Target, large ribosomal subunit protein uL29 from Caldivirga (possibly one domain of it): MSREDRLRLLSDLRSELIKLETQRGRGVVDNPGRMRYVKRLIARILTIEHDDELRELAGRINELRSKGLTYDKVSMQLGIKKSMVKRILKTVKAKAEGGSSKPAQ

Starting nanobody, numbered sequentially along the chain: EVQLVESGGGLVQTGDSLRLSCAASGSGGIILSMAWFRQAPGKQRELVARVSLAGRTDYADFAKVRFTISRDTAKQTVYLQMSSLRPEDTAVYYCAVFAPFTLYWGQGTQVTVSS

Here is the predicted structure of the unmutated complex.
């Protein structure tokens, strides 16, 4: 699923959730399982988008570092704190290694 | 929490240009990407363009030639430069901000293109 497709689906699901919340507020309990499913799917899409954005940003940080920029220069160019630059790299590295180093049982 | 304020909409003629802006305020957290969506009467909301903190842009096919998204990270503001506007571009344009685990939406700004 492309990023454009995920963002479109997110917009559709948000519209559905608003409708479902309105019905529940009126005391109409039509399908509580559907509301839970929609909430879970929204959370999954947001997690996917968050992880994709972090990987993209880590890739940009690594590119700038390979060109010889210090962490201070990377921080200034991206407009984020140096501590955040380092945290992003650590987080993305841990997720990549955790997927290979943690039991997948 | 993030508050979004869109501006720059209005009534224009076919062929005109228009620049939308959206300022984000209220959050001290990182904003990963900013985007514009639009919703025409009777249609679902659709992506127009997105720009990430890393500098990557994504455009819907209808927007690739005529629209340009840009971001001023210092001001936490996203812009949509719309050129060669057509009546089918008539819609409410919504600013969207992707922060960690959250997507924020603006209230929208109306763009109306007359023939």
């Amino acid at each position: 699923m492309s990023r454009e497709d995920r963002l479109r689906l997110l917009s559709d699901l948000r519209s559905e959730l608003i409708k479902l919340e309105t019905q529940r507020g009126r005391g109409v309990v039509d399908n509580p399982g559907r509301m839970r499913y929609v909430k879970r799917l929204i959370a999954r899409i947001l997690t996917i988008e968050h992880d994709d954005e972090l990987r993209e940003l880590a890739g940009r940080i690594n590119e700038l570092r390979s060109k010889g920029l210090t962490y201070d220069k990377v921080s200034m160019q991206l407009g984020i704190k140096k501590s955040m630059v380092k945290r992003i790299l650590k987080t993305v590295k841990a997720k990549a290694e955790g997927g290979s180093s943690k039991p997948a049982q | 929490e993030v508050q979004l304020v869109e501006s720059g909409g209005g009534l224009v003629q076919t062929g005109d240009s228009l620049r939308l802006s959206c300022a984000a305020s209220g959050s001290g957290g990182i904003i990963l990407s900013m985007a514009w969506f639009r919703q025409a009467p009777g249609k679902q909301r659709e992506l127009v363009a997105r720009v990430s903190l890393a500098g990557r842009t994504d455009y819907a096919d209808f927007a690739k030639v005529r629209f340009t998204i840009s971001r001023d990270t210092a001001k936490q503001t996203v812009y949509l430069q719309m050129s060669s506007l057509r009546p089918e571009d008539t819609a409410v344009y919504y600013c969207a901000v992707f922060a960690p685990f959250t997507l924020y939406w603006g209230q929208g700004t109306q763009v109306t293109v007359s023939s």

The site was largely helical, mixing nonpolar side chains with charged ones. The nanobody's CDR1 met the target's E53 and the loop residue I80, CDR2 lay against R3, E53, E56, L57 and R60, and CDR3 covered L10, L46 and H50. Framework residues reached the target's E4, L7 and R14. All structures and binding changes described here were computational predictions, not observations. Each step swapped nanobody residues in the reference, the best design up to that point.

## Step 1: Positions 32 and 58

L32->I + D58->N was predicted to be harmful. L32 had rested against the target's E53, while D58 only grazed the target's R3. The variant could not be placed reliably, so neither the shifted branch at 32 nor the lost charge at 58 could be singled out.

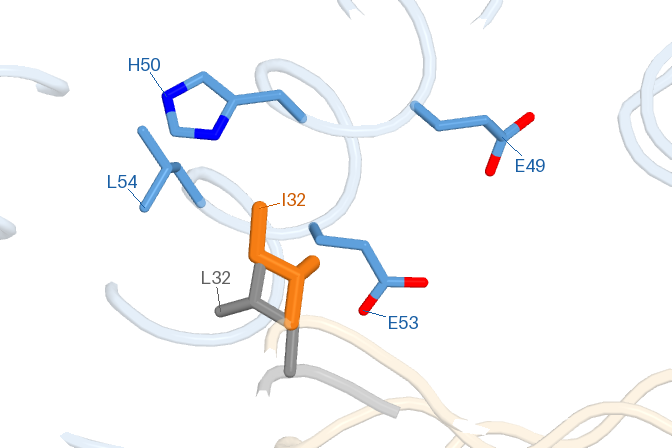
L32->I near the target's H50 and E53, with the old side chain gray, the new one orange and target residues blue. Only one of the repeated predictions is pictured each time, with dashes for its possible hydrogen bonds; a bond that most other predictions lack is treated as absent in the text.

## Step 2: Positions 98 and 101

The prediction for F98->D + F101->Y was also harmful. These CDR3 rings had lain against the target's L46 and H50, respectively. No dependable pose emerged, though a carboxylate would be a poor partner for leucine.

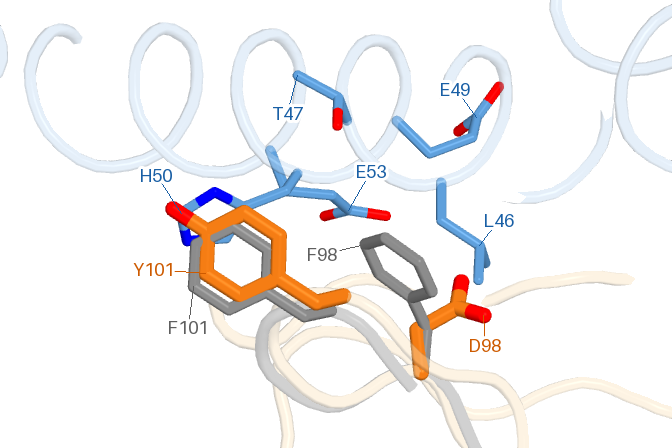
F98->D + F101->Y laid onto the reference pose, near the target's L46, E49 and H50.

## Step 3: Positions 53 and 98

L53->S + F98->V came out as harmful in the model. Both swaps shrank side chains that had touched target leucines, L57 for position 53 and L46 for position 98. Lost nonpolar contact was a plausible cause, but the variant's placement was uncertain.

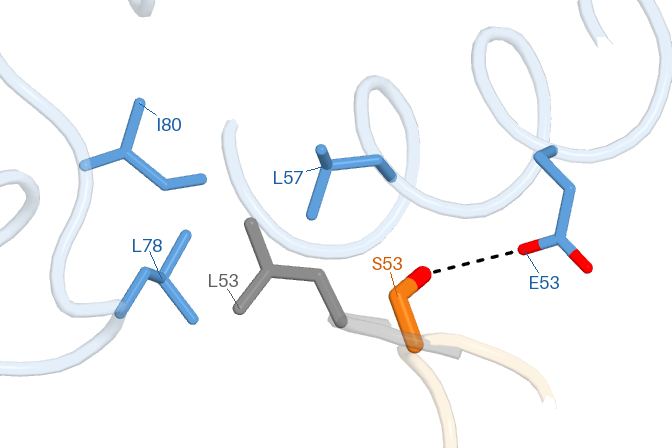
L53->S beside the target's L57, L78 and I80.

## Step 4: Positions 30 and 54

Together, I30->T + A54->K were predicted to be harmful. I30 had touched the target's I80, and A54 had nestled against the target's E56, L57 and R60. Both nonpolar contacts received polar replacements, and without a trustworthy pose either remained suspect.

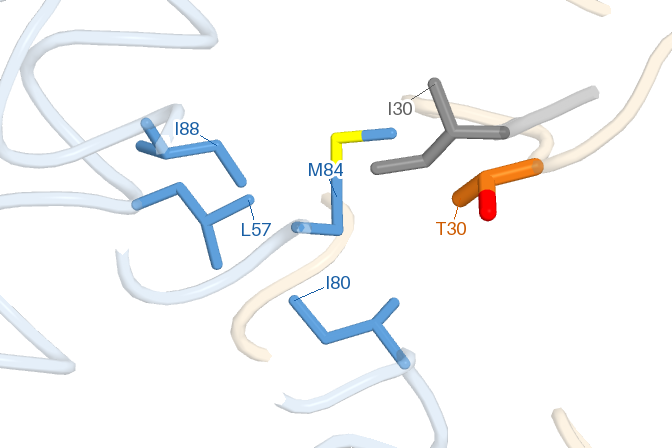
I30->T laid onto the reference pose, near the target's L57, I80, M84 and I88.

## Step 5: Positions 53 and 98

L53->V + F98->R was predicted to be very harmful. Valine shortened the side chain facing the target's L57, and arginine brought a charge to the position facing the target's L46. The model found no convincing arrangement that could separate these effects.

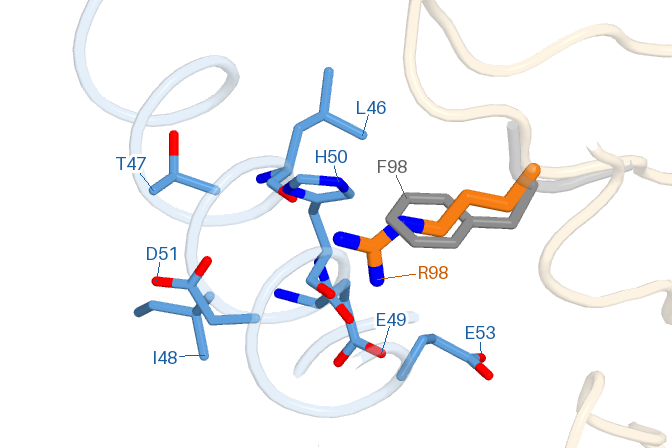
F98->R laid onto the reference pose, near the target's L46, E49 and H50.

## Step 6: Positions 32 and 54

The model rated L32->V + A54->R harmful. L32's contact with the target's E53 was left to a shorter residue, while arginine replaced a methyl group close to the target's R60. Crowding or repulsion was conceivable, though the pose was unresolved. The starting design remained the reference.

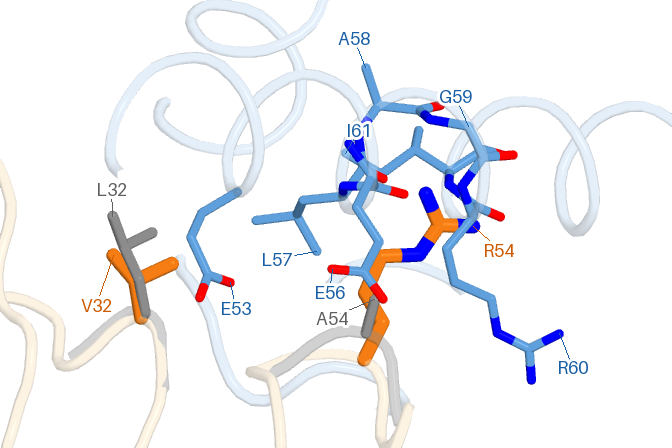
L32->V + A54->R laid onto the reference pose, near the target's E53, E56, L57 and R60.

## Step 7: Position 50

R50->Y was predicted to be helpful. R50 had formed a salt bridge with the target's E53, but had also pressed against the target's R3, another positive charge. Tyrosine kept the R3 contact with a neutral ring, suggesting that relief from repulsion outweighed the lost bridge. This variant became the reference.

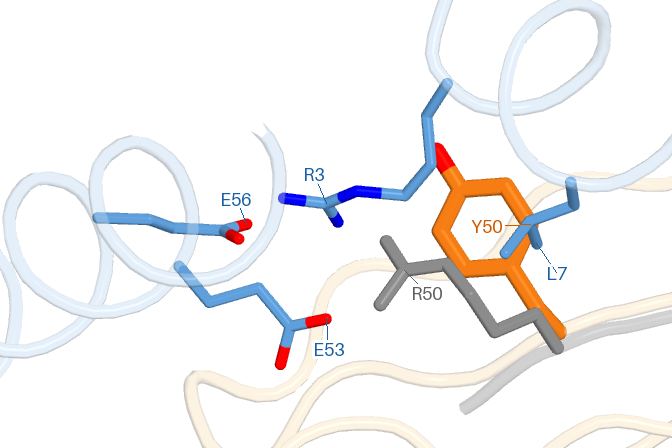
R50->Y among the target's R3, L7, E53 and E56.

## Step 8: Positions 50 and 52

Y50->R + S52->G was predicted to be harmless, with no clear gain. The restored arginine again sat near the target's R3, but now bridged to both E53 and E56. The nanobody's D58 also paired with R3, while position 52 lost its hydrogen bond to E56 and S33 its backbone bond to E53. The added charge pairs may have offset the repulsion. The reference kept Y50 and S52.

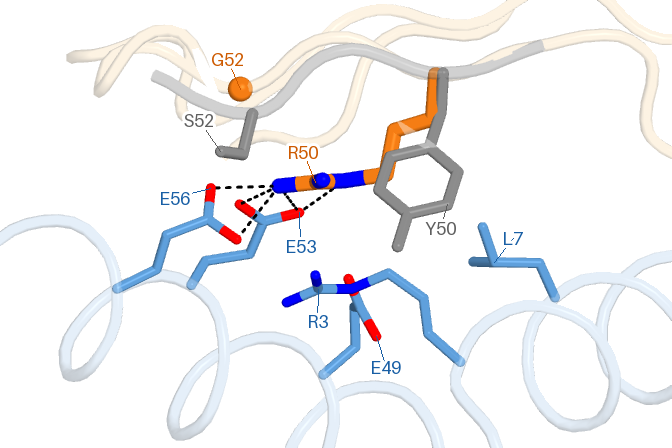
Y50->R + S52->G near the target's R3, E53 and E56.

## Step 9: Positions 50 and 53

For Y50->W + L53->Q, the predicted effect was very harmful. A bulkier ring replaced the one against the target's R3, and an amide replaced the leucine against the target's L57. With no credible pose, crowding could not be told apart from a polarity mismatch.

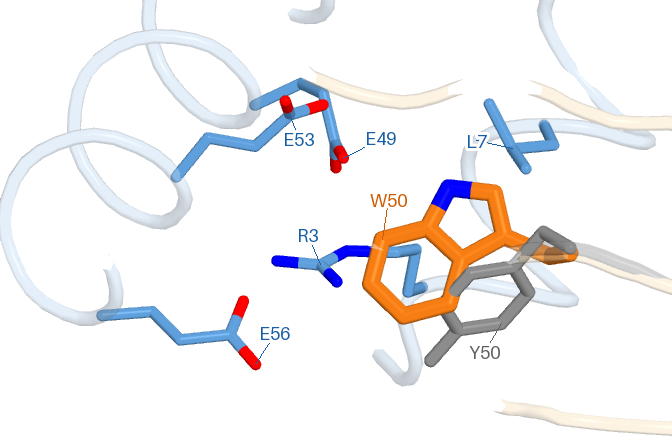
Y50->W laid onto the reference pose, near the target's R3, L7 and E53.

## Step 10: Positions 52 and 102

S52->R + T102->S was computed to be severely harmful. S52 had hydrogen-bonded to the target's E56, whereas T102 merely brushed the target's L46. Arginine might have been too large, or too near the target's R3, but the variant gave no firm geometry to check.

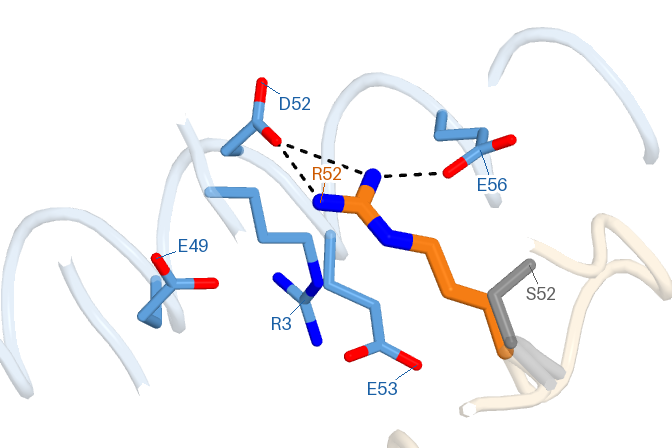
S52->R near the target's R3, E53 and E56.

## Step 11: Position 54

A54->T, on its own, was predicted to be very harmful. Alanine had fitted against the target's E56, L57 and R60, and with threonine the model no longer settled on a pose. One possible reading was that this contact could not accommodate a hydroxyl group without a good hydrogen-bond partner.

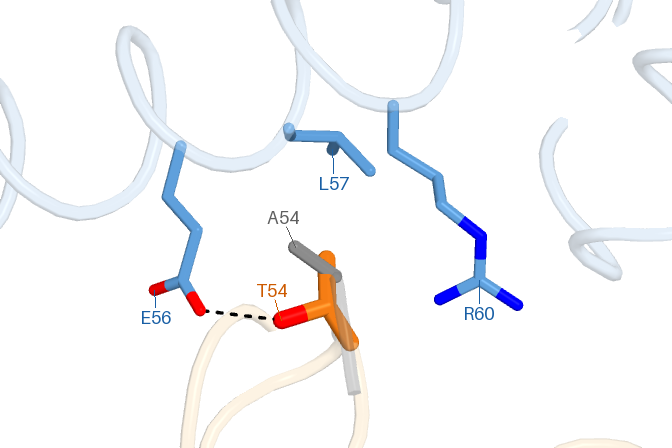
A54->T beside the target's E56, L57 and R60.

## Step 12: Position 98

In the model, F98->L was harmless and left the outcome about level. In this reference, F98 touched the target's L7, L46, E49 and E53. Leucine kept only the glutamate contacts, and the nanobody's S33 lost its backbone bond to E53. The contacts did not explain why this cost so little, but the ring appeared dispensable. The reference retained F98.

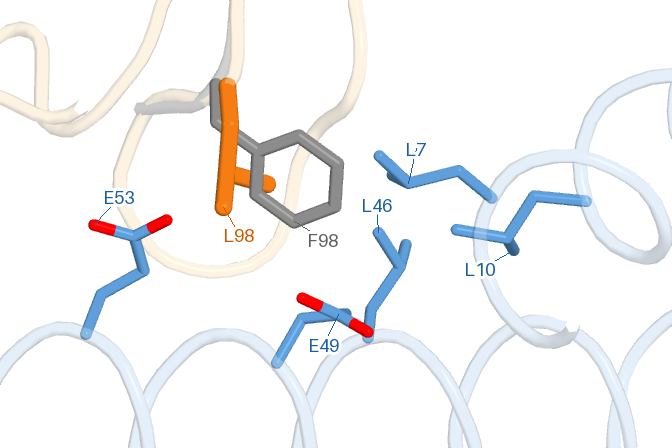
F98->L among the target's L7, L46, E49 and E53.

## Step 13: Positions 32 and 98

A very harmful result was predicted for L32->R + F98->E. Arginine might have paired with the target's E53, which L32 had touched, but glutamate put an acid where F98 had met the target's E49 and E53. Repulsion was plausible, though no reliable pose supported it.

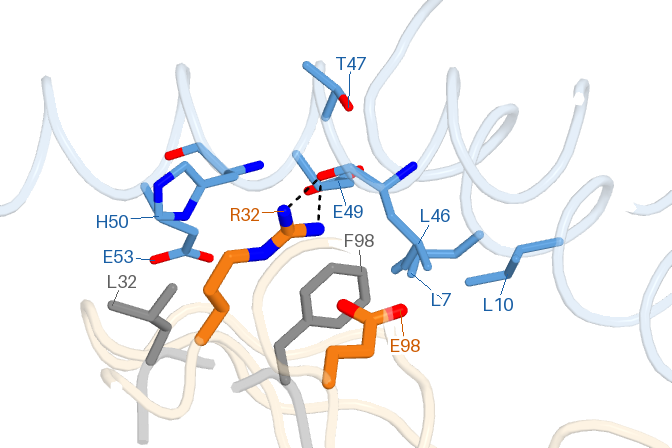
L32->R + F98->E near the target's L46, E49, H50 and E53.

## Step 14: Position 52

S52->G alone was predicted to be harmless, changing little. The hydrogen bond to the target's E56 disappeared, as did R56's packing against E56 and S33's backbone bond to E53. In exchange, the nanobody's Y50 hydrogen-bonded to the target's E53 and its T73 touched the target's G79. The serine's bond thus seemed replaceable, although the reference stayed unchanged.

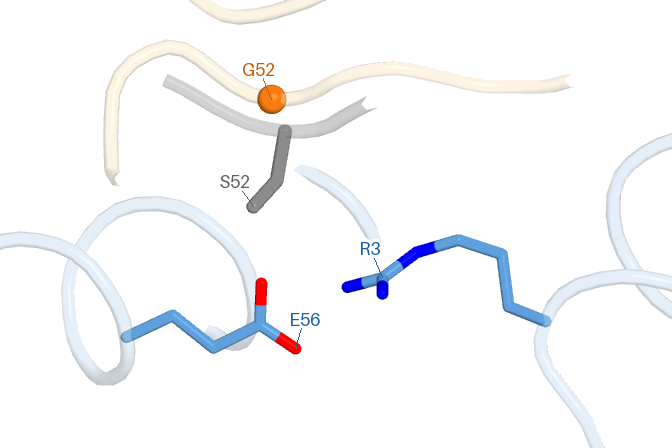
S52->G near the target's R3 and E56.

## Step 15: Positions 30 and 58

I30->M + D58->G was predicted to be very helpful. I30 had reached only the target's I80, whereas the longer, flexible methionine also met M84 and I88. D58 had lacked a lasting contact; G58 skimmed the target's E4, and the nanobody's Y50 now leaned on E4 too. Wider nonpolar burial and removal of an acid near E4 could both have contributed. Both swaps entered the reference.

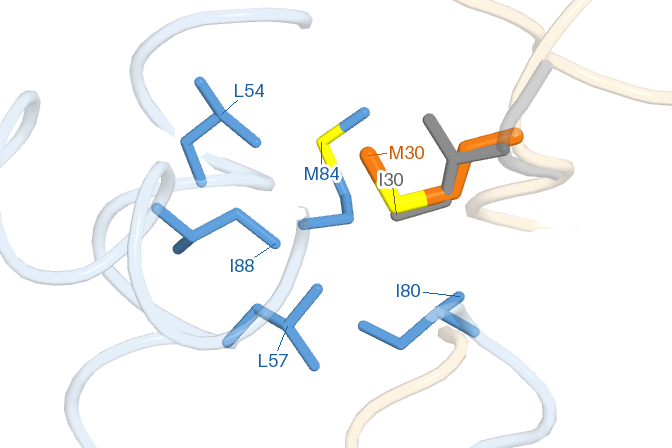
I30->M beside the target's L57, I80, M84 and I88.

## Step 16: Positions 30 and 32

The model judged M30->I + L32->K harmful. Isoleucine fell back to the target's I80 alone. K32 kept the contact with the target's E53 and hydrogen-bonded to H50, while the nanobody's F98 lost both of those neighbours and gained L7. New backbone bonds, from R45 to the target's S11 and from L53 to its E53, did not make up the difference. The result fitted a role for methionine's reach without isolating it.

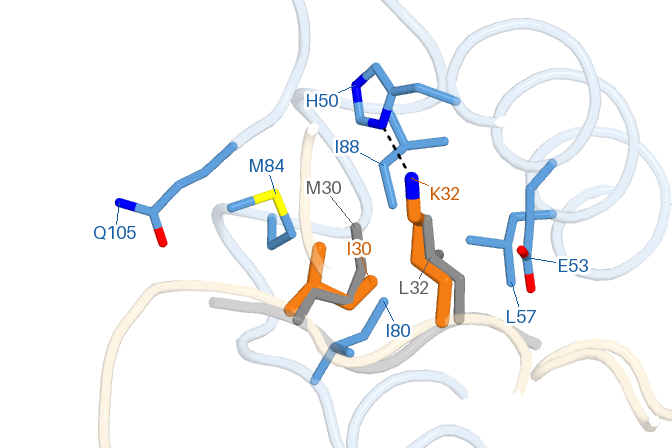
M30->I + L32->K near the target's H50, E53, I80, M84 and I88.

## Step 17: Positions 54 and 100

A54->V + P100->Q was predicted to be helpful. Valine kept alanine's contacts with the target's E56, L57 and R60, while Q100 gave up proline's contact with the target's H50. Elsewhere, the nanobody's M30 reached L57, S33 hydrogen-bonded to R3, and L47 met R8. Valine resembles threonine in shape, hinting that polarity was the problem in step 11, but the background differed and Q100 may have shared the credit. Both swaps were carried forward.

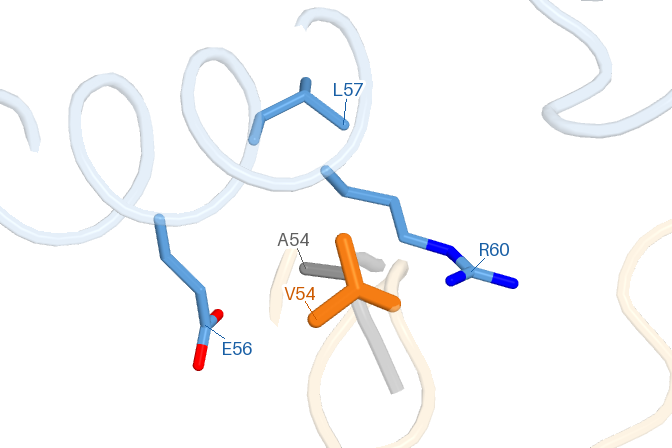
A54->V beside the target's E56, L57 and R60.

## Step 18: Positions 33 and 54

The prediction for S33->K + V54->L was very harmful. S33 had hydrogen-bonded to the target's R3 and E53; lysine formed salt bridges with E49 and E53 but brought a positive charge near R3. L54 touched the same target residues as valine. Despite some new packing nearby, the nanobody's S52 lost its bond to E56, L47 left R8, and F98 left E53. Repulsion, added bulk or both may have outweighed the bridges.

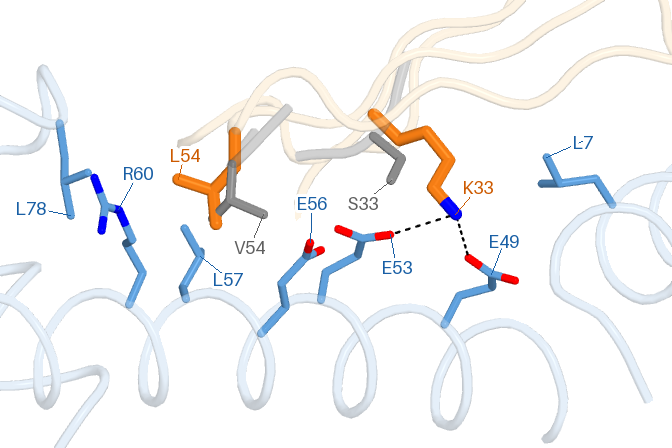
S33->K + V54->L near the target's E49, E53, E56, L57 and R60.

## The resulting design

The best design came from step 17 and carried I30->M + R50->Y + A54->V + D58->G + P100->Q. It was predicted to bind far better than the start, with a confidently modelled interface.

Final nanobody: EVQLVESGGGLVQTGDSLRLSCAASGSGGMILSMAWFRQAPGKQRELVAYVSLVGRTGYADFAKVRFTISRDTAKQTVYLQMSSLRPEDTAVYYCAVFAQFTLYWGQGTQVTVSS

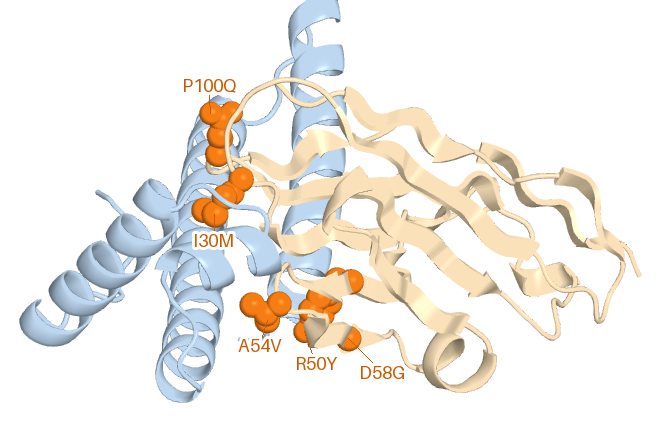
The final complex, with the target pale blue, the nanobody pale orange and side chains that differ from the start shown as orange spheres.

## What this target asks of a binder

The predictions favored nonpolar coverage of the target's L57, I80, M84 and I88, supplied by a long methionine at nanobody position 30 and leucine at 53. Position 54 suited a compact nonpolar residue, alanine or valine, and threonine was poorly tolerated. The gains involving M30 and V54 came alongside G58 and Q100, respectively, so they belong to the pairs.

Around the target's R3 and E53, the predictions favored neutral side chains: tyrosine at nanobody position 50, serine at 33, and serine or glycine at 52. Salt bridges to the target's glutamates brought no net predicted gain when the same side chain lay near R3.

Position 98 accepted phenylalanine or leucine, while L32, F101 and the framework contacts along the target's L7 to R14 stayed in place. The predictions argued against charged residues at 98 and against replacing L32 or L53, although all of those swaps were tried only in pairs.